Scientist: Which surface of the target, a glutathione-dependent peroxiredoxin, does this 64-residue minibinder cover?

The target sequence is: MTIKVGDAIPSTTFKHMTSNGMQESSTDELFKGKKAVLFAVPGAFTPTCSAKHLPGFVTRAGEFKAKGYDIVCMAVNDAFVMDAWAKSADVGDTIIMLPDGNGTLTKAMGLEMDGSGYGMGHRSKRFAMVIEDGVVKALNVEAPGAFEVSSADAILDAI

The starting binder is: RNWRKRLTLEELKEVAKEYFEKKDPKLYEFFVRGANSPEKFYIGLELFAPPDEFDKAAEEYLKR

Folding the sequences together gives this model.
Amino acid sequence: MTIKVGDAIPSTTFKHMTSNGMQESSTDELFKGKKAVLFAVPGAFTPTCSAKHLPGFVTRAGEFKAKGYDIVCMAVNDAFVMDAWAKSADVGDTIIMLPDGNGTLTKAMGLEMDGSGYGMGHRSKRFAMVIEDGVVKALNVEAPGAFEVSSADAILDAI
Amino acid sequence: RNWRKRLTLEELKEVAKEYFEKKDPKLYEFFVRGANSPEKFYIGLELFAPPDEFDKAAEEYLKR
Repeated sequence: MTIKVGDAIPSTTFKHMTSNGMQESSTDELFKGKKAVLFAVPGAFTPTCSAKHLPGFVTRAGEFKAKGYDIVCMAVNDAFVMDAWAKSADVGDTIIMLPDGNGTLTKAMGLEMDGSGYGMGHRSKRFAMVIEDGVVKALNVEAPGAFEVSSADAILDAI
Repeated sequence: RNWRKRLTLEELKEVAKEYFEKKDPKLYEFFVRGANSPEKFYIGLELFAPPDEFDKAAEEYLKR
């Protein structure tokens, strides 16, 4: 069903763009033995995602790093789209992109949003979570159209 | 939020008309076509509208 505090992040693989081209990685590589915040958006380049959610984490990235947390951004978009979006927002090395292009991780977590009525297929709900050693420690999920609990400001209260 | 519980789909579409139609009539038509339930209406907001701007329009509508 829907992932909850205390659950392990599902073991999945994904493709992402690197300086050496498209490569495969896994949620185990991202999260096991690590402290991280994972935030997710319904789509790269969409209004709130580009205007507020991603920039908020870029602005506050130093505070996460000071506490030992990586920042990971997920969307149901392919690696080409996520790479272009990261570059457009000048994220540099402050935020790790997780292109969930097949929606596999999103579905396994039970956090899908049905954008098919707008030609966008099945996407992710907007959320932020704290993950330590692959285990969910906090989870803040937005109601559709809201941006209240998943911002960098809001999730900093949970670390 | 407060307006989410207090506005019917018909009222939500009326707020969307006042908010979107002046700014982008083509986006308004596309949005309304996809918004055949309150749930789908909110997904459309997620995808196409900054939440602050619509929140303000909806709260103003409720004051009438």

Colleague: Mostly loops. The target offers a nonpolar patch of Pro42, Met113, Tyr118 and Met120, along with Arg126, the backbone of Pro144 and Gly145, and the helical residues Thr48 and Lys52. The binder meets them mainly with its fourth helix. All structures and binding outcomes here are predictions, with no measurements behind them.

Scientist: What comes of changing the binder's leucine 45 to isoleucine, alanine 49 to histidine and aspartate 52 to glutamate?

Colleague: Predicted binding is reduced. Leu45 and Ala49 only graze the target, while Asp52 forms a salt bridge with target Lys52. The variant has no reliable placement, so the cause is unclear.

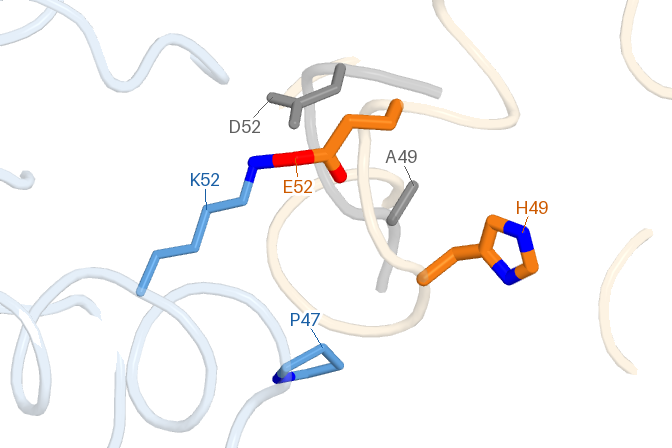
Aspartate 52 to glutamate and alanine 49 to histidine near target Pro47 and Lys52, with old side chains gray, new ones orange and target residues blue. Dashes in these pictures mark polar contacts in a single prediction; the discussion ignores those that don't recur across predictions.

Scientist: And glycine 34 to methionine with proline 50 to aspartate?

Colleague: Predicted binding is improved, making this the running best. In the third helix, Met34 rests against target Tyr118, where glycine makes no lasting contact. In a loop, Asp50 trades proline's faint touch on target Thr48 for a salt bridge with target Lys52. Either mutation could be responsible.

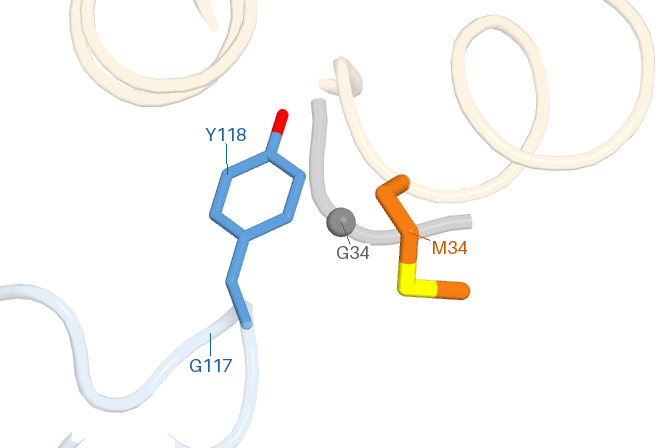
Glycine 34 to methionine, beside target Gly117 and Tyr118.

Scientist: What about lysine 40, glycine 44 and glutamate 46, each to tyrosine?

Colleague: That is a far poorer predicted binder, with no dependable position on the target. Glu46 pairs with target Arg126 and hydrogen-bonds to the backbone of target Gly145. Tyrosine lacks that charge, and three new rings may crowd the fourth helix.

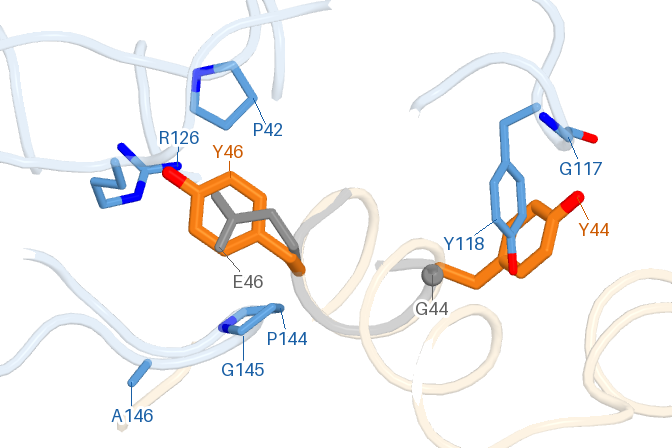
Glutamate 46 and glycine 44 to tyrosine, overlaid on the earlier pose near target Tyr118 and Arg126.

Scientist: Methionine 34 to glycine, together with glutamate 46 to aspartate?

Colleague: Predicted binding is reduced. The shorter acid still reaches target Arg126, but hydrogen-bonds to target Thr48 instead of Gly145 and leaves target Pro42 and Pro144. Methionine's packing against target Tyr118 also goes, and a new backbone hydrogen bond from binder Ala35 to that tyrosine apparently cannot compensate.

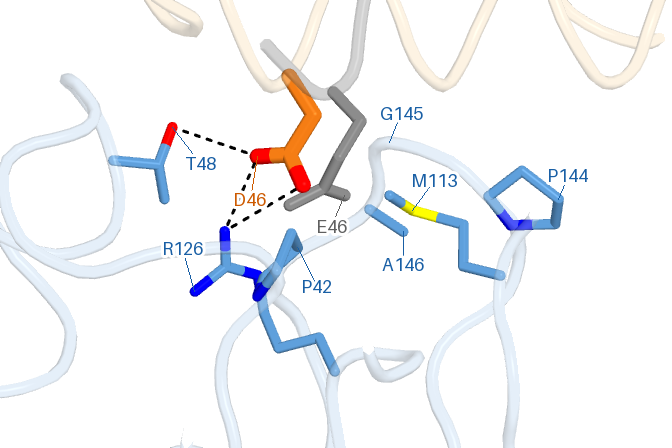
Glutamate 46 to aspartate, near target Thr48, Arg126 and Gly145.

Scientist: How about phenylalanine 31 to tyrosine, lysine 40 to valine and glutamate 46 to asparagine?

Colleague: Predicted binding is greatly reduced, and the arrangement becomes uncertain. Phe31 only brushes target Tyr118, and Lys40 bonds to it through backbone, which valine also has. That casts suspicion on neutral Asn46, which cannot form the salt bridge.

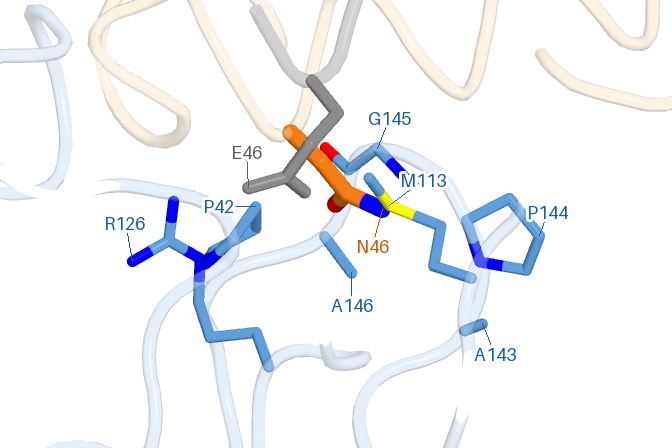
Glutamate 46 to asparagine, near target Arg126 and Gly145.

Scientist: What does leucine 47 to glutamate do?

Colleague: It makes a much poorer predicted binder that cannot be placed reliably. Leu47, in the fourth helix, lies against target Tyr118 and Met120, and burying a charge there is probably costly.

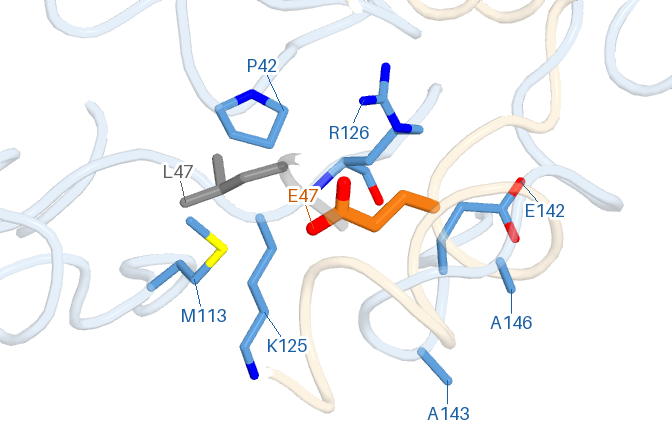
Leucine 47 to glutamate, overlaid on the earlier pose near target Pro42, Met113 and Arg126.

Scientist: And tyrosine 42 to glutamine with isoleucine 43 to methionine?

Colleague: Predicted binding is sharply reduced. Tyr42 covers target Pro144, and Ile43 fits against target Met113 and Tyr118. Flexible replacements may fit less snugly than a ring and a branched chain, though no trustworthy structure shows this.

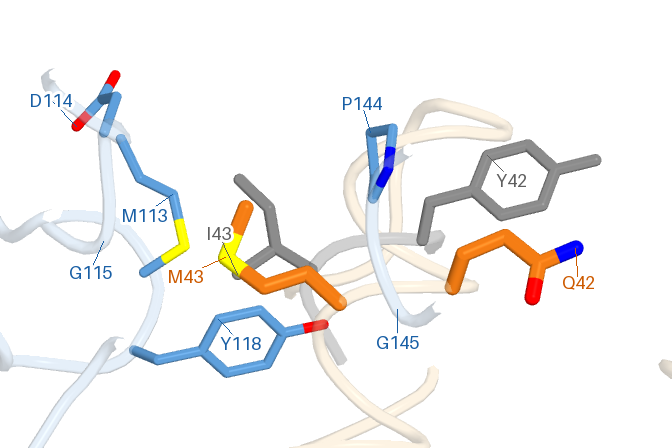
Isoleucine 43 to methionine and tyrosine 42 to glutamine, near target Met113, Tyr118 and Pro144.

Scientist: Arginine 1 to phenylalanine, leucine 47 to lysine and alanine 49 to valine?

Colleague: This is a far poorer predicted binder, without a settled orientation. Arg1 and Ala49 have little contact in the running best, so the likeliest cause is again a charge replacing Leu47 against the nonpolar patch.

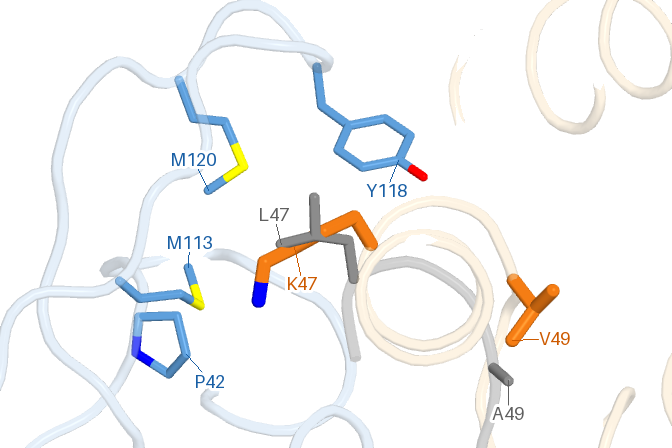
Leucine 47 to lysine and alanine 49 to valine, near target Met113, Tyr118 and Met120.

Scientist: What about glutamate 46 to aspartate alone?

Colleague: Predicted binding is greatly reduced, with no convincing placement. The shorter acid may struggle to reach both Arg126 and Gly145 on the target. The contacts don't explain why it fares worse here than alongside Gly34.

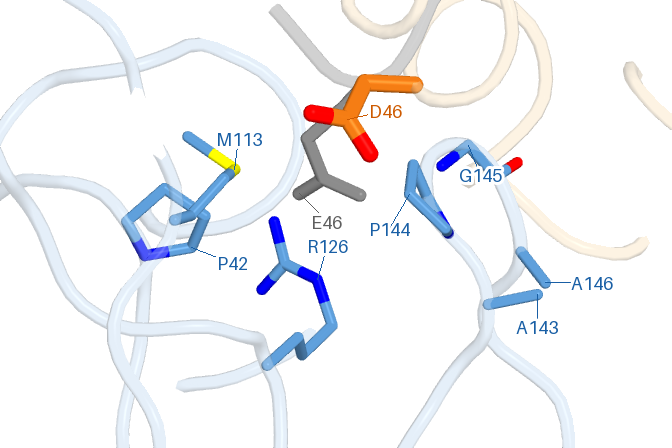
Glutamate 46 to aspartate, overlaid on the earlier pose near target Arg126 and Gly145.

Scientist: And a trial combining glutamate 46 to aspartate, leucine 47 to phenylalanine and proline 51 to alanine?

Colleague: That is a better predicted binder, and all three mutations enter the running best. Asp46 holds both target Arg126 and the Gly145 backbone. Phe47 leaves target Tyr118 but spreads across target Pro42, Met113, Gly115, Met120 and Arg123. In the fifth helix, Ala51 gives up proline's packing for a backbone hydrogen bond to target Thr48, plausibly through the amide hydrogen that proline lacks. These changes may seat the binder so that the shorter acid fits, but neither is tested separately.

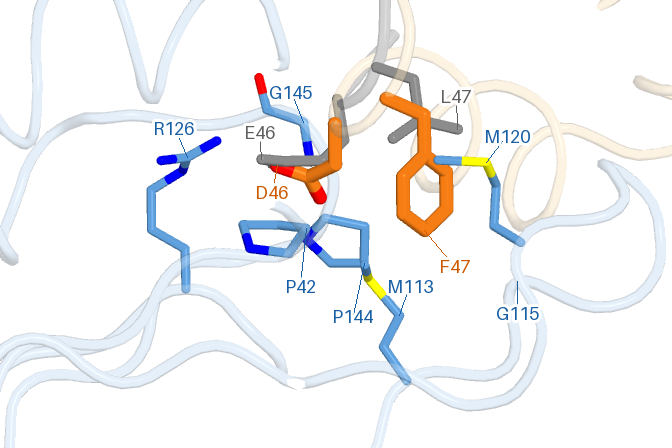
Glutamate 46 to aspartate and leucine 47 to phenylalanine, near target Met113, Met120 and Arg126.

Scientist: From there, aspartate 46 to leucine and alanine 51 to serine?

Colleague: Predicted binding is strongly reduced. Leu46 nestles against target Pro42, Met113, Pro144 and Gly145, and Ser51 adds hydrogen bonds to target Thr48 and Gly145. But the salt bridge to target Arg126 disappears, along with the acid's hydrogen bond and some packing by binder Phe30 and Ile43. The acid seems worth more than the added contacts.

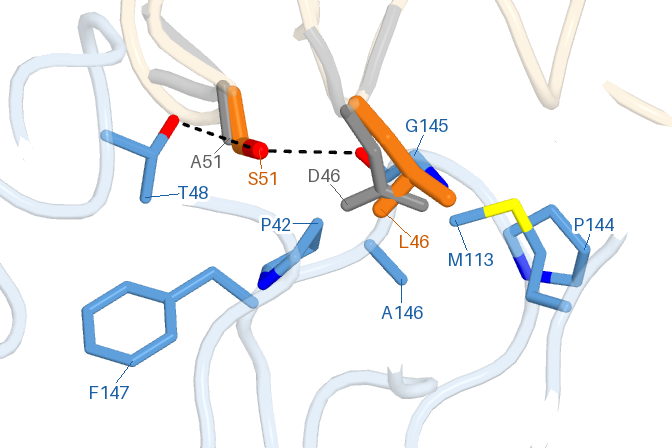
Aspartate 46 to leucine and alanine 51 to serine, near target Thr48, Met113 and Gly145.

Scientist: Glycine 44 to isoleucine, leucine 45 to asparagine and aspartate 46 to threonine?

Colleague: A much poorer predicted binder results, its position unresolved. Gly44 and Leu45 scarcely meet the target. Losing the charge facing target Arg126 is a likely cause, though bulk at binder position 44 could also interfere.

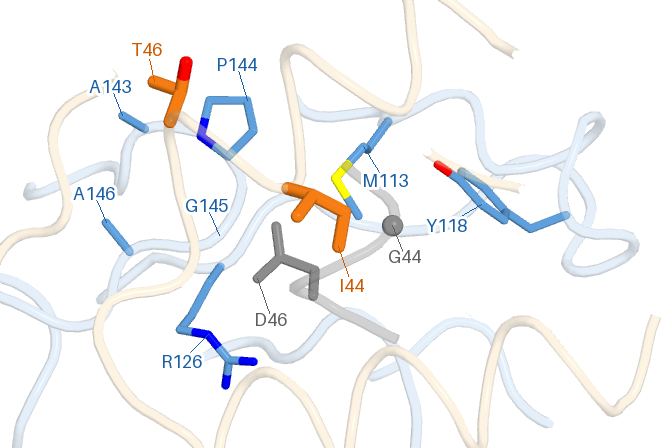
Aspartate 46 to threonine and glycine 44 to isoleucine, overlaid on the earlier pose near target Tyr118 and Arg126.

Scientist: What follows from alanine 35 to glycine and tyrosine 42 to glutamate?

Colleague: Predicted binding is essentially unchanged, so the running best stays. Glu42 keeps tyrosine's packing against target Pro144 and its backbone bond to target Gly145, suggesting the ring is dispensable. Gly35, in a loop, gains a backbone hydrogen bond to target Tyr118, while binder Ile43 loses touch with target Pro144.

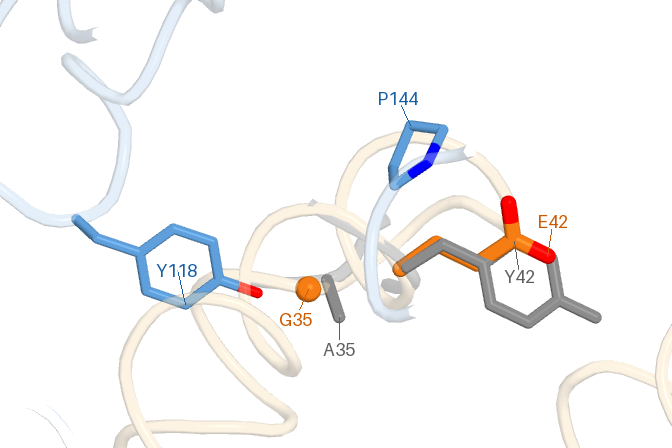
Tyrosine 42 to glutamate and alanine 35 to glycine, near target Tyr118 and Pro144.

Scientist: Phenylalanine 41 to methionine?

Colleague: That leaves predicted binding about the same, and it is not kept. Either side chain only skims target Tyr118 from the fourth helix.

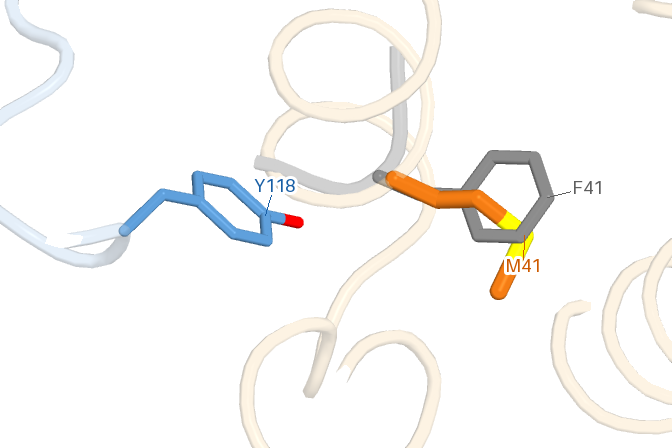
Phenylalanine 41 to methionine, near target Tyr118.

Scientist: And arginine 1 to glutamate with phenylalanine 41 to histidine?

Colleague: Predicted binding is greatly reduced, with no clear docking. In the running best, Arg1 now forms a salt bridge with target Glu148, which glutamate would be expected to repel. The more polar His41 might also unsettle the binder's own packing.

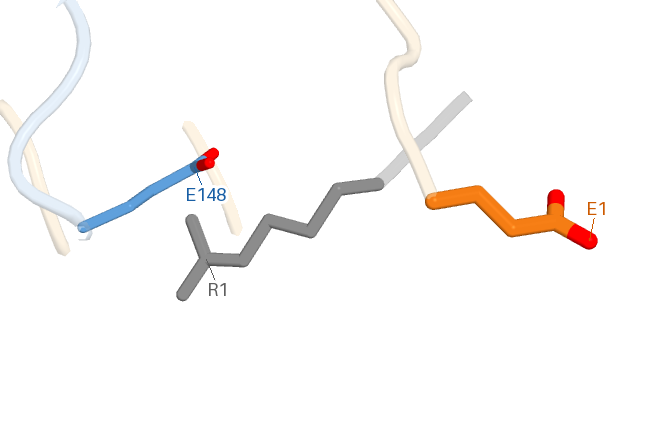
Arginine 1 to glutamate, overlaid on the earlier pose near target Glu148.

Scientist: What about phenylalanine 31 to asparagine?

Colleague: Predicted binding is improved, and this becomes the running best. Asn31, in the third helix, sits against target Tyr118, which phenylalanine hardly reaches. Yet binder Phe30 and Met34 leave that tyrosine, and binder Arg4 loses its hydrogen bond to target Gly145, so the contacts don't fully explain the gain.

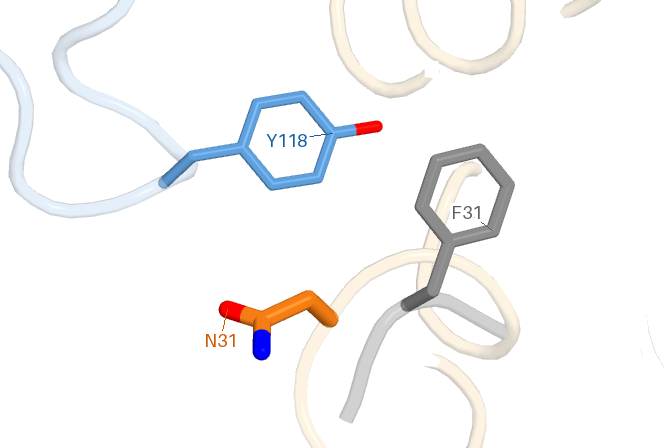
Phenylalanine 31 to asparagine, beside target Tyr118.

Scientist: Arginine 4 to isoleucine, asparagine 31 to serine and leucine 45 to phenylalanine?

Colleague: That is a far poorer predicted binder, with no credible fit. Isoleucine cannot reproduce the hydrogen bond from Arg4, in the first helix, to the backbone of target Pro144. Serine may fall short of target Tyr118, and phenylalanine adds bulk near target Gly145. Any of these could contribute.

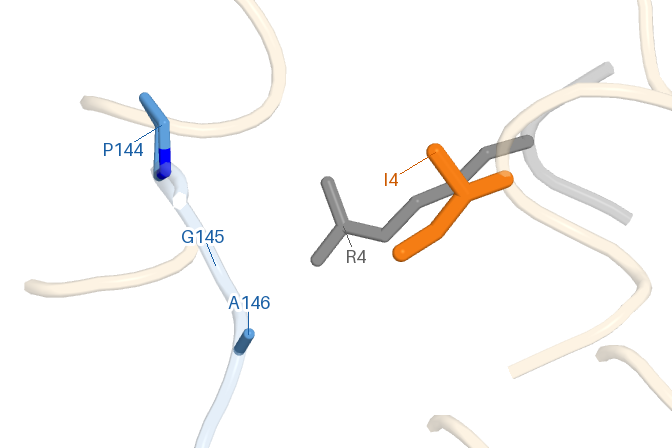
Arginine 4 to isoleucine, near target Pro144, Gly145 and Ala146.

Scientist: And methionine 34 to glycine alone?

Colleague: Predicted binding is about unchanged, so Met34 stays. Neither residue holds a steady contact with the target in this design.

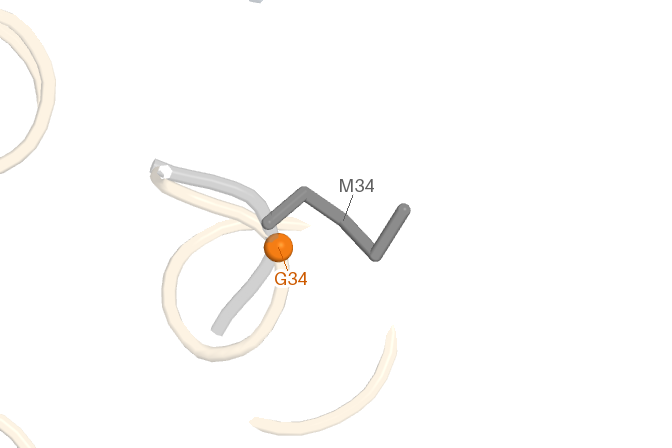
Methionine 34 to glycine, with no target residue close enough to draw.

Scientist: Which design is best overall?

Colleague: The one carrying Asn31, Met34, Asp46, Phe47, Asp50 and Ala51. It is a far better predicted binder than the start, with a confidently modelled interface.

Its sequence is: RNWRKRLTLEELKEVAKEYFEKKDPKLYEFNVRMANSPEKFYIGLDFFADADEFDKAAEEYLKR

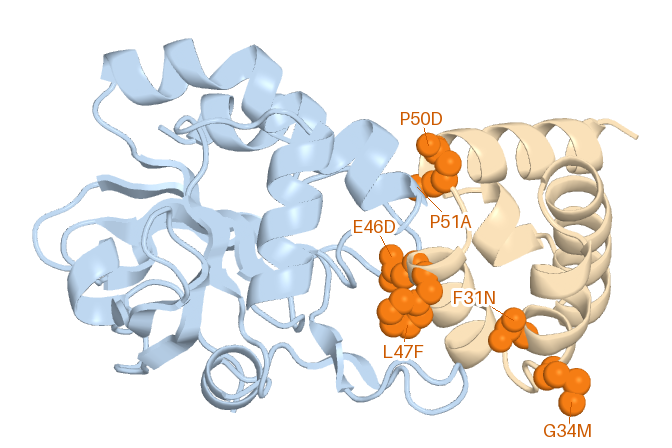
The final complex, with the target pale blue, the binder pale orange and side chains that differ from the start as orange spheres.

Scientist: So what does this target want from a binder?

Colleague: The predictions favor an acid at binder position 46, facing target Arg126 and Gly145, beside a large nonpolar residue at 47 for the patch around target Met113 and Met120. Aspartate is favored over glutamate only in company with Phe47 and Ala51. Binder Ile43 and Phe48 extend the nonpolar cover, and Asn31 suits target Tyr118. At the edges, the modelled binder pairs Asp50 and Asp52 with target Lys52, offers backbone at 49 and 51 to target Thr48, and reaches target Pro144 with Arg4.

Binder positions 34, 35, 41 and 42 tolerate some substitutions. The predictions disfavor a neutral residue at 46, a charge at 47 and shortening the acid on its own. Less certainly, they also argue against bulk at 44 or an acid at position 1, facing target Glu148.